Designing a nanobody against a halobacterial ArsR-family regulator

A surface of serines, tyrosines, charged side chains and exposed backbone poses a chemical problem: a binder must cover it while replacing the hydrogen bonds that those groups make with water. The target here presents such a surface. It is a helix-turn-helix transcriptional regulator of the ArsR family from Halobacteria, or possibly one domain of it. All structures and binding effects described here are computed predictions rather than measurements.

Target sequence: MMSLIGDTKLNILLRLREEPTHGYELAQELNISSGYVYQHLDELQEEGMIAVEESESEGRQRTFYRLTENGEMLLEALGE

Starting nanobody: EVQLLESGGGEVQPGGSLRLSCAASGFTFSDYDMSWYRQAPGKQREWVSEIKTDGTTMYAESVKGRFTISRDNAKNTLYLQMSSLRAEDTAVYYCAKIAPSPKYDFGPHWGQGTLVTVKP

The predicted pose of the binder on its target:
């Protein structure tokens, strides 16, 4: 598959279209380093393709990511 | 309170070497994967290297073979040995604590950074 946005970013967006999840889970499912995943998540968030949701659980802030409307439109534009 | 303090940055000639350190406190260091990132002026932060709790290491292609990540759990310290440095390695280098599981995923916790400048 030719990826105009890079294979890692494409795979992240495809996975988040299924359901929102945490960065650690993305790294495990994609079989890449967590730090590398977070680099791409930061970039995708800055581009407006994903959103971060923070919630407090057990007195701790938790972060998970979801696809935005723009992210879904990007996937459709790429033929996904 | 989680604290990550990077040190060891400085000016170096191309081809030179530096060793970065990151002193960690406020958490059980041995329970967490640790990473180095860097941010060059005017660029987005980029992942450099990671070391897992089991000692497994991973590297960005741009640094593979030149940089070595290591950790000393007895000293709560993360290291990055950099060699064969190039101008494109000029950046502020950040230490990051990576969450150990989805249950505790807070994203990376960052240090304040240490500047590495590679000058001709």
């Amino acid at each position: 598959m030719m990826s105009l946005i890079g294979d890692t970013k494409l795979n992240i967006l495809l996975r988040l279209r299924e359901e929102p999840t945490h960065g650690y889970e993305l790294a495990q499912e994609l079989n890449i380093s967590s730090g590398y995943v977070y680099q791409h998540l930061d970039e995708l968030q800055e581009e407006g393709m994903i959103a971060v949701e923070e919630s407090e659980s057990e007195g701790r802030q938790r972060t998970f990511y979801r696809l935005t409307e723009n992210g879904e439109m990007l996937l459709e534009a790429l033929g996904e | 309170e989680v604290q990550l303090l990077e040190s060891g940055g400085g000016e170096v000639q191309p081809g030179g070497s530096l060793r970065l350190s990151c002193a960690a406190s406020g958490f059980t260091f041995s329970d967490y994967d640790m990473s180095w990132y860097r941010q060059a002026p005017g660029k987005q932060r980029e992942w450099v290297s990671e070391i897992k709790t089991d000692g497994t290491t991973m590297y960005a292609e741009s640094v593979k073979g030149r940089f070595t990540i290591s950790r000393d759990n007895a000293k709560n310290t993360l290291y990055l040995q950099m060699s064969s440095l190039r101008a494109e390695d000029t950046a502020v280098y950040y230490c990051a604590k990576i969450a150990p599981s989805p249950k505790y995923d807070f994203g990376p916790h960052w240090g304040q950074g240490t500047l590495v400048t590679v000058k001709p």

In the starting model, the nanobody's framework and its second binding loop, CDR2, meet the mostly helical target stretch from Ser33 to Glu46. The third loop, CDR3, reaches target His22 to Tyr24, Tyr38 and the strand from Arg60 to Thr63. Each trial modifies the best design so far, the incumbent, and is compared with it.

Trial 1. With p.Glu50Thr/p.Pro100Ala/p.Ser101Phe, the design ranks far lower. In the incumbent, binder Glu50 hydrogen-bonds to the backbone of target Ser34 and Gly35, and the backbone of binder Pro100 bonds to target Tyr24. Short, neutral threonine may be unable to replace the carboxylate, but the variant has no reliable pose and the three effects cannot be separated.

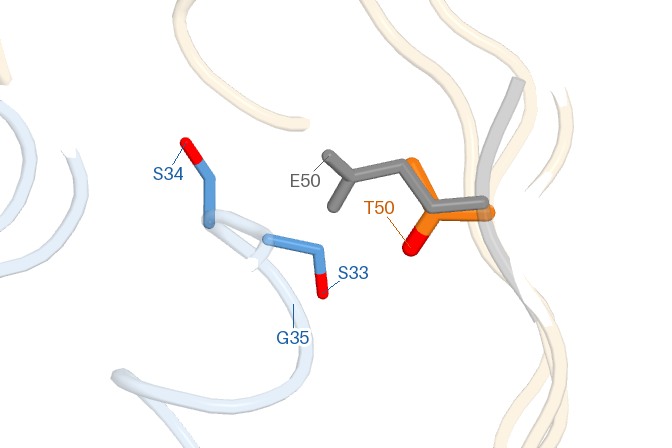
The site of p.Glu50Thr, with the old side chain gray, the new one orange, and target Ser33, Ser34 and Gly35 blue. Dashes in these pictures mark polar contacts in a single prediction; only those that persist from model to model count as bonds in the text.

Trial 2. The CDR3 substitution p.Ile98Leu leaves predicted binding essentially unchanged. Packing shifts from target Tyr38 to Gly35, and binder Glu50 gains a hydrogen bond to target Ser33. The two aliphatic isomers appear to make an even trade, and the starting design stays.

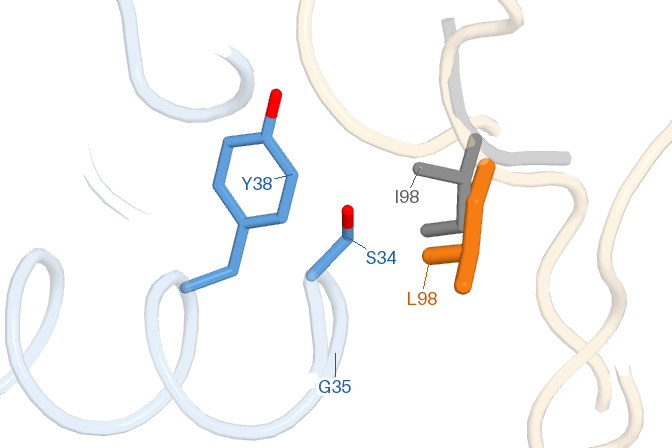
The substitution p.Ile98Leu beside target Ser34, Gly35 and Tyr38.

Trial 3. The variant p.Asp33Tyr/p.Ala99Asp is expected to be a weaker binder. Beforehand, binder Asp33 in CDR1 has no stable contact and Ala99 only grazes target Tyr24. A charge at position 99 could be costly to strip of water, but the variant cannot be placed reliably enough to tell.

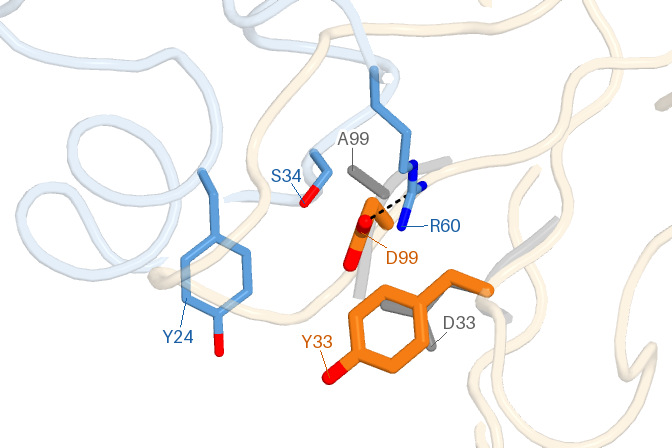
A view of p.Asp33Tyr/p.Ala99Asp with target Tyr24, Ser34 and Arg60.

Trial 4. Combining p.Asp33Tyr/p.Ile98Leu/p.Phe106Thr improves predicted binding and gives a new incumbent. Binder Tyr33 now rests against target Tyr24, and Leu98 against target Ser34 and Tyr38. The smaller binder Thr106 retains target Gln61 but gives up Arg60 and Arg62. New aromatic packing may outweigh the lost contacts, though no single substitution can take the credit.

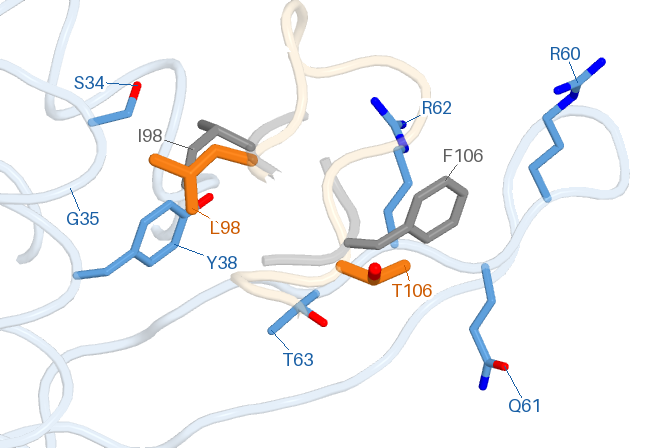
The substitutions p.Ile98Leu/p.Phe106Thr with target Ser34, Tyr38 and Arg60 to Thr63.

Trial 5. The double reversion p.Leu98Ile/p.Thr106Phe ranks lower. Binder Phe106 regains target Arg60, but Ile98 lacks the contact with target Ser34, and binder Tyr33 no longer packs against target Tyr24. Leu98, Thr106 or both therefore contribute, perhaps by positioning Tyr33, and both are kept.

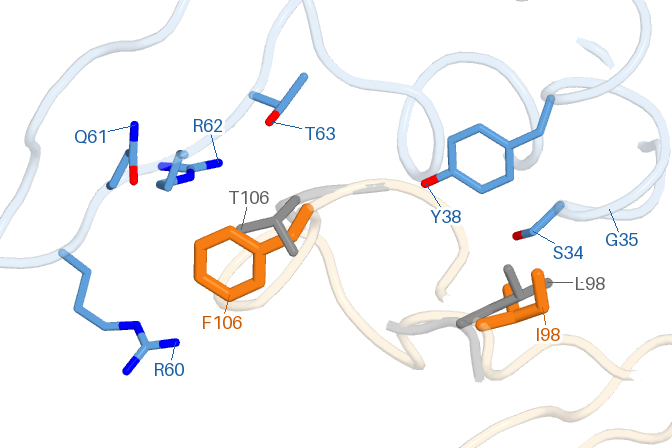
The reversion p.Leu98Ile/p.Thr106Phe with target Ser34, Tyr38, Arg60 and Gln61.

Trial 6. The charge reversal p.Lys103Glu ranks higher and is carried forward. The lysine only brushes target Glu58 and Arg62, and the glutamate only brushes Arg60 and Arg62. Direct contacts do not explain the gain, although a negative charge plausibly suits the two nearby arginines.

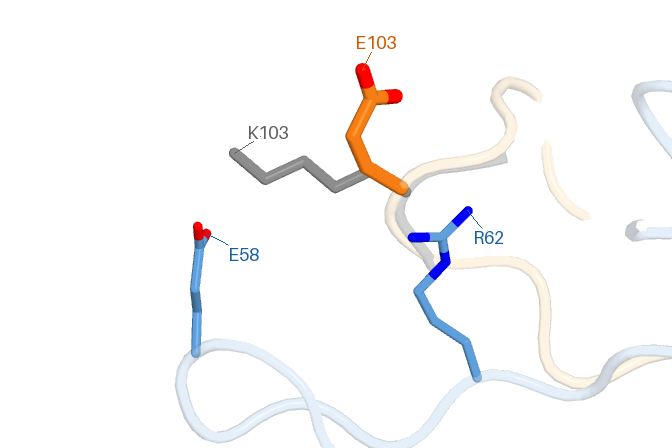
The substitution p.Lys103Glu near target Glu58 and Arg62.

Trial 7. On its own, p.Glu50Tyr greatly reduces predicted binding. No dependable pose remains. Binder Glu50 bonds to the backbone of target Ser34 and Gly35 at the start of a helix, where exposed amide groups typically welcome a carboxylate. A bulky, neutral phenol probably cannot cap the helix in the same way.

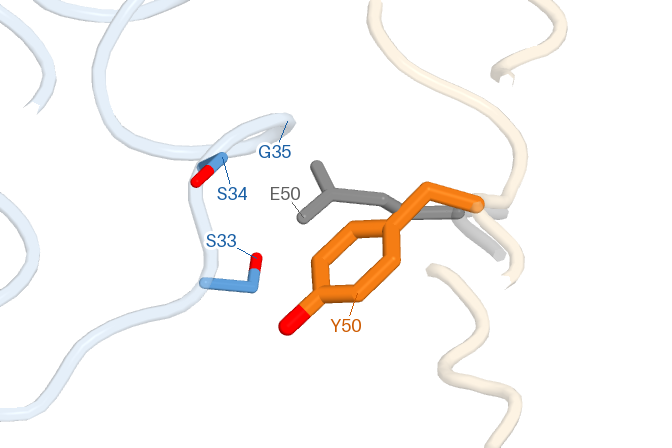
A close-up of p.Glu50Tyr with target Ser33, Ser34 and Gly35.

Trial 8. After p.Glu103Ser/p.Asp105Gln, the design ranks about the same, so the incumbent stays. Binder Asp105 hydrogen-bonds to target Tyr38 and the backbone of Gly23 and Tyr24. Gln105 exchanges these bonds for one to target Arg62 and packing against Arg62 and Phe64, while keeping the backbone pairing with Thr63. Binder Ser103 remains peripheral. One polar network seems to compensate for the other.

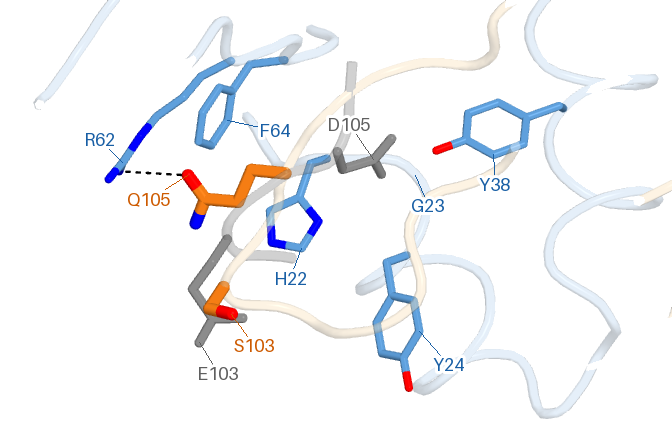
The pair p.Glu103Ser/p.Asp105Gln with target His22 to Tyr24, Tyr38, Arg62 and Phe64.

Trial 9. A design carrying p.Thr57Ile/p.Met58Trp/p.Pro102Ser is expected to be a stronger binder and becomes the incumbent. Binder Trp58 spreads its broad ring over target Ile32 and Ser33, where methionine reaches only Ser33. Binder Ser102 packs against target His22 instead of Tyr24 and Glu25, keeping its backbone bond to Arg62. Binder Ile57 makes no lasting contact. The wider hydrophobic cover may help, but it is not tested alone.

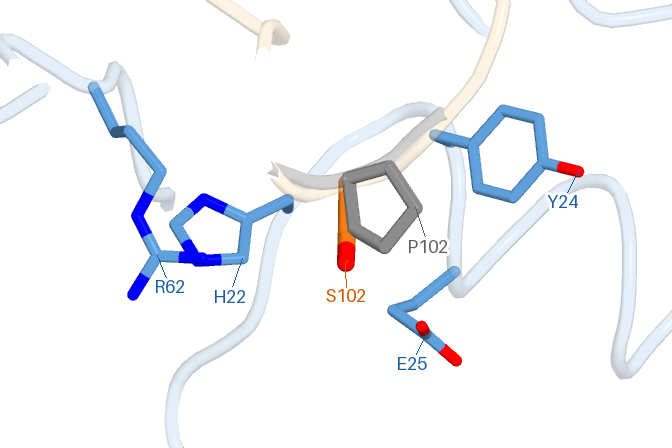
The substitution p.Pro102Ser among target His22, Tyr24, Glu25 and Arg62.

Trial 10. The set p.Glu50His/p.Leu98Phe/p.Ser101Ile ranks far lower, with no trustworthy pose. It removes the binder carboxylate facing target Ser34 and Gly35 and enlarges the side chain lying against Ser34 and Tyr38. Loss of Glu50 is the likeliest cause given trial 7, though crowding could add to it.

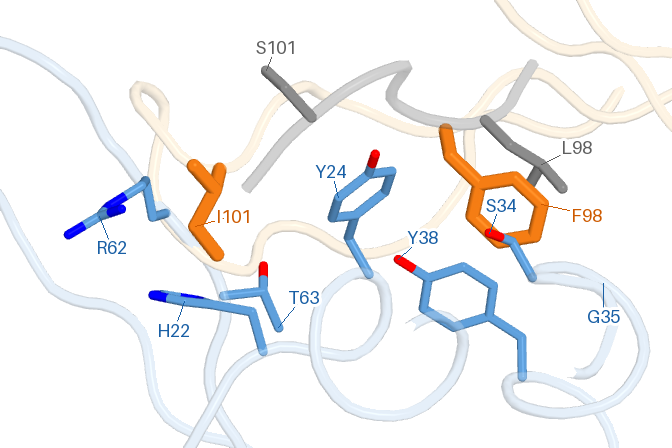
The substitutions p.Leu98Phe/p.Ser101Ile laid onto the earlier design's pose, with target Tyr24, Ser34 and Tyr38.

Trial 11. With p.Tyr33Thr/p.Leu98Asn/p.Pro108Gly, predicted binding is sharply reduced. In the incumbent, binder Tyr33 covers target Tyr24, while binder Leu98 and Pro108 lie against target Tyr38. Smaller or more polar residues presumably leave these rings uncovered, although the variant's placement is too uncertain to show it.

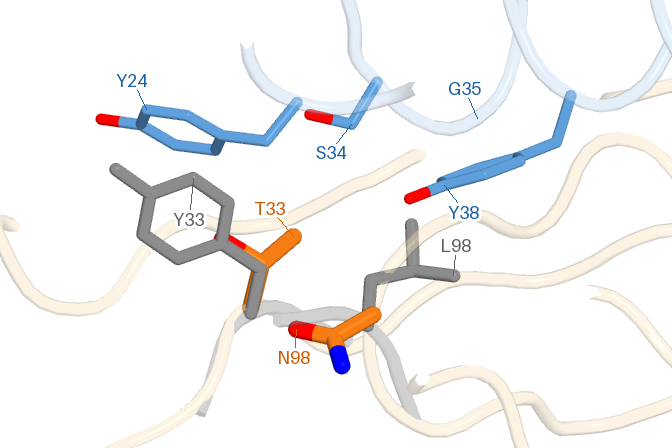
The substitutions p.Tyr33Thr/p.Leu98Asn laid onto the earlier design's pose, with target Tyr24, Ser34, Gly35 and Tyr38.

Trial 12. The CDR2 pair p.Lys52Gln/p.Thr53Pro ranks higher and is retained. Binder Lys52 has only a glancing contact with target Gln28, and neither new residue steadily touches the target. Binder Asp105 also stops packing against target Tyr24. These contacts do not account for the gain; proline might help by stiffening the loop.

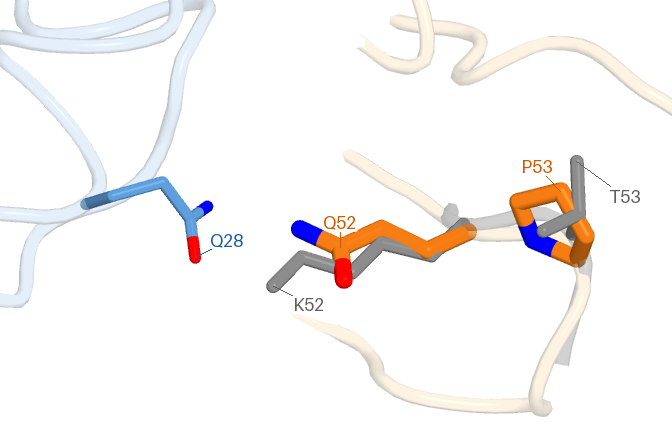
A view of p.Lys52Gln/p.Thr53Pro with target Gln28.

Trial 13. The variant p.Pro100Leu/p.Pro108Trp is expected to be a much weaker binder. Trp108 still meets target Tyr38, but Leu100 loses the backbone bond to target Tyr24. Farther away, binder Gln44 parts from target Glu43 and Glu46, while binder Tyr33 and Trp58 gain some packing. Such scattered changes suggest that the nanobody sits differently without these prolines.

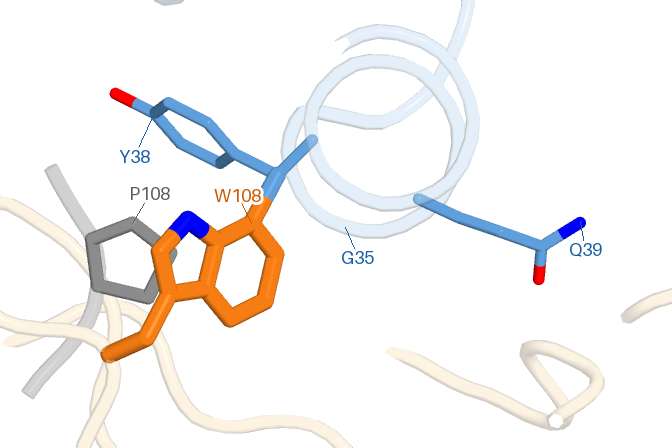
The substitution p.Pro108Trp beside target Gly35, Tyr38 and Gln39.

Trial 14. Introducing p.Pro100Glu/p.Ser101Gly reduces predicted binding. Binder position 100 again loses its backbone bond to target Tyr24, while position 101 only skims that residue before and after. Removing proline and adding glycine both free the backbone, which may make the bound loop shape harder to hold.

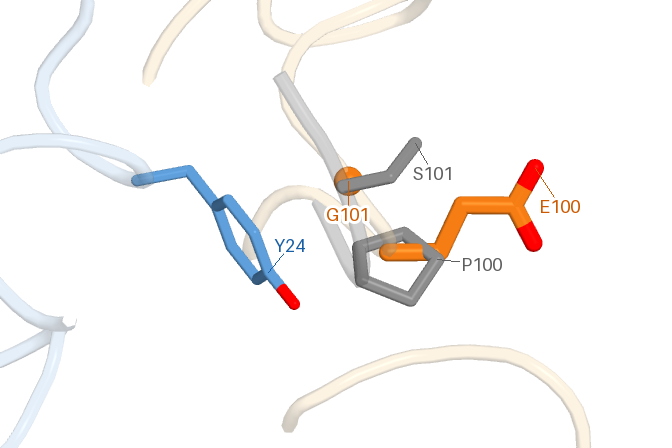
A close-up of p.Pro100Glu/p.Ser101Gly with target Tyr24.

Trial 15. With p.Ala99Val/p.Ser102Asn, the design ranks lower. Binder Asn102 keeps serine's contacts and adds hydrogen bonds to target Glu25, while Val99, like alanine, hardly reaches target Tyr24. The contacts leave the decline unexplained. In general, a new hydrogen bond need not repay the cost of displacing water.

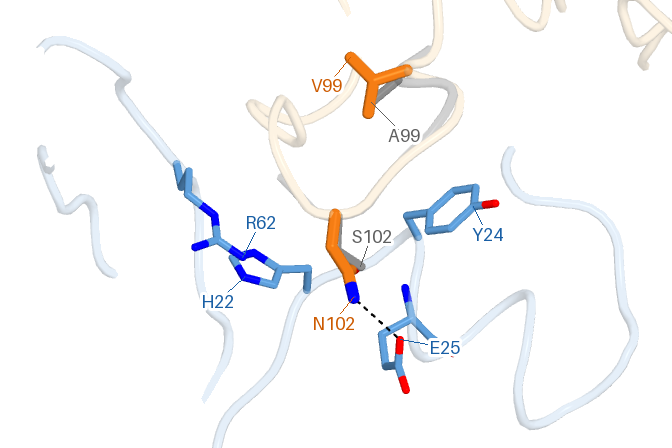
The pair p.Ala99Val/p.Ser102Asn with target His22, Tyr24, Glu25 and Arg62.

Trial 16. Under p.Ser102Tyr/p.Tyr104Asp/p.Gly107Leu, predicted binding is reduced. Binder Leu107 finds new packing against target Val52, Thr63 and Tyr65. However, Tyr102 loses the backbone bond to target Arg62, and Asp104 leaves target Arg60. Binder Asp105 also loses its bonds to target Gly23, Tyr24 and Tyr38, without the replacements seen in trial 8. The added bulk may displace the loop.

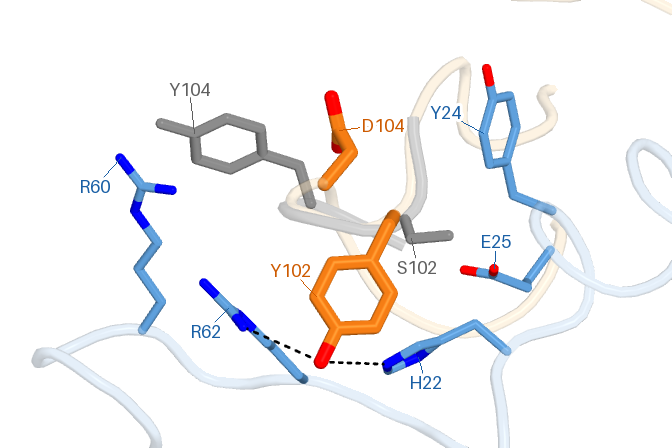
The substitutions p.Ser102Tyr/p.Tyr104Asp with target His22, Tyr24, Arg60 and Arg62.

Trial 17. The combination p.Leu98Ser/p.Pro100Trp/p.Asp105Leu ranks far lower and yields no credible pose. It shrinks a side chain lying against target Tyr38, replaces the proline bonded to target Tyr24, and puts a hydrocarbon into a polar network. Any of these could contribute.

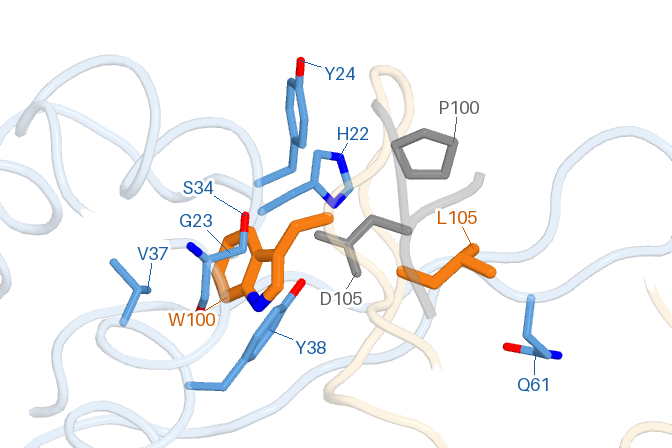
The substitutions p.Pro100Trp/p.Asp105Leu laid onto the earlier design's pose, with target His22, Gly23, Tyr24 and Tyr38.

The best design overall comes from trial 12. It ranks far higher than the start, has a confidently predicted interface, and carries p.Asp33Tyr/p.Lys52Gln/p.Thr53Pro/p.Thr57Ile/p.Met58Trp/p.Ile98Leu/p.Pro102Ser/p.Lys103Glu/p.Phe106Thr.

Final nanobody: EVQLLESGGGEVQPGGSLRLSCAASGFTFSDYYMSWYRQAPGKQREWVSEIQPDGTIWYAESVKGRFTISRDNAKNTLYLQMSSLRAEDTAVYYCAKLAPSSEYDTGPHWGQGTLVTVKP

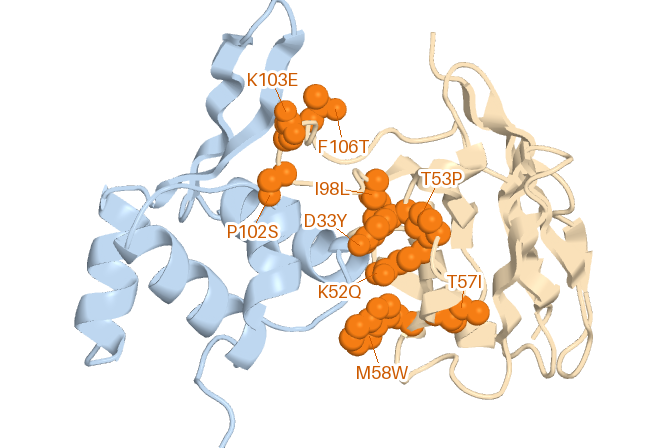
The whole final complex, with the target pale blue, the binder pale orange and side chains that differ from the start as orange spheres.

Against this target, the predictions most clearly favor glutamate at binder position 50, facing the backbone of target Ser34 and Gly35. Binder framework residues Tyr37, Gln44 and Trp47 contact the same helix but are never varied. Nonpolar cover also appears useful, though the evidence comes mostly from combined substitutions: an aromatic binder residue at 33 for target Tyr24, tryptophan at 58 for target Ile32 and Ser33, and an aliphatic residue at 98 with proline at 108 for target Tyr38.

Elsewhere in the binder's CDR3, the predictions favor Ala99, Pro100, a small Ser102, Tyr104 against target Arg60, and glutamate over lysine at 103. Position 105 suits a hydrogen-bonding side chain, aspartate or possibly glutamine, and its backbone joins that of Thr106 in bonding to target Thr63. The predictions argue against replacing Glu50, uncovering the target's tyrosines, or gaining new contacts at the expense of the loop's backbone hydrogen bonds.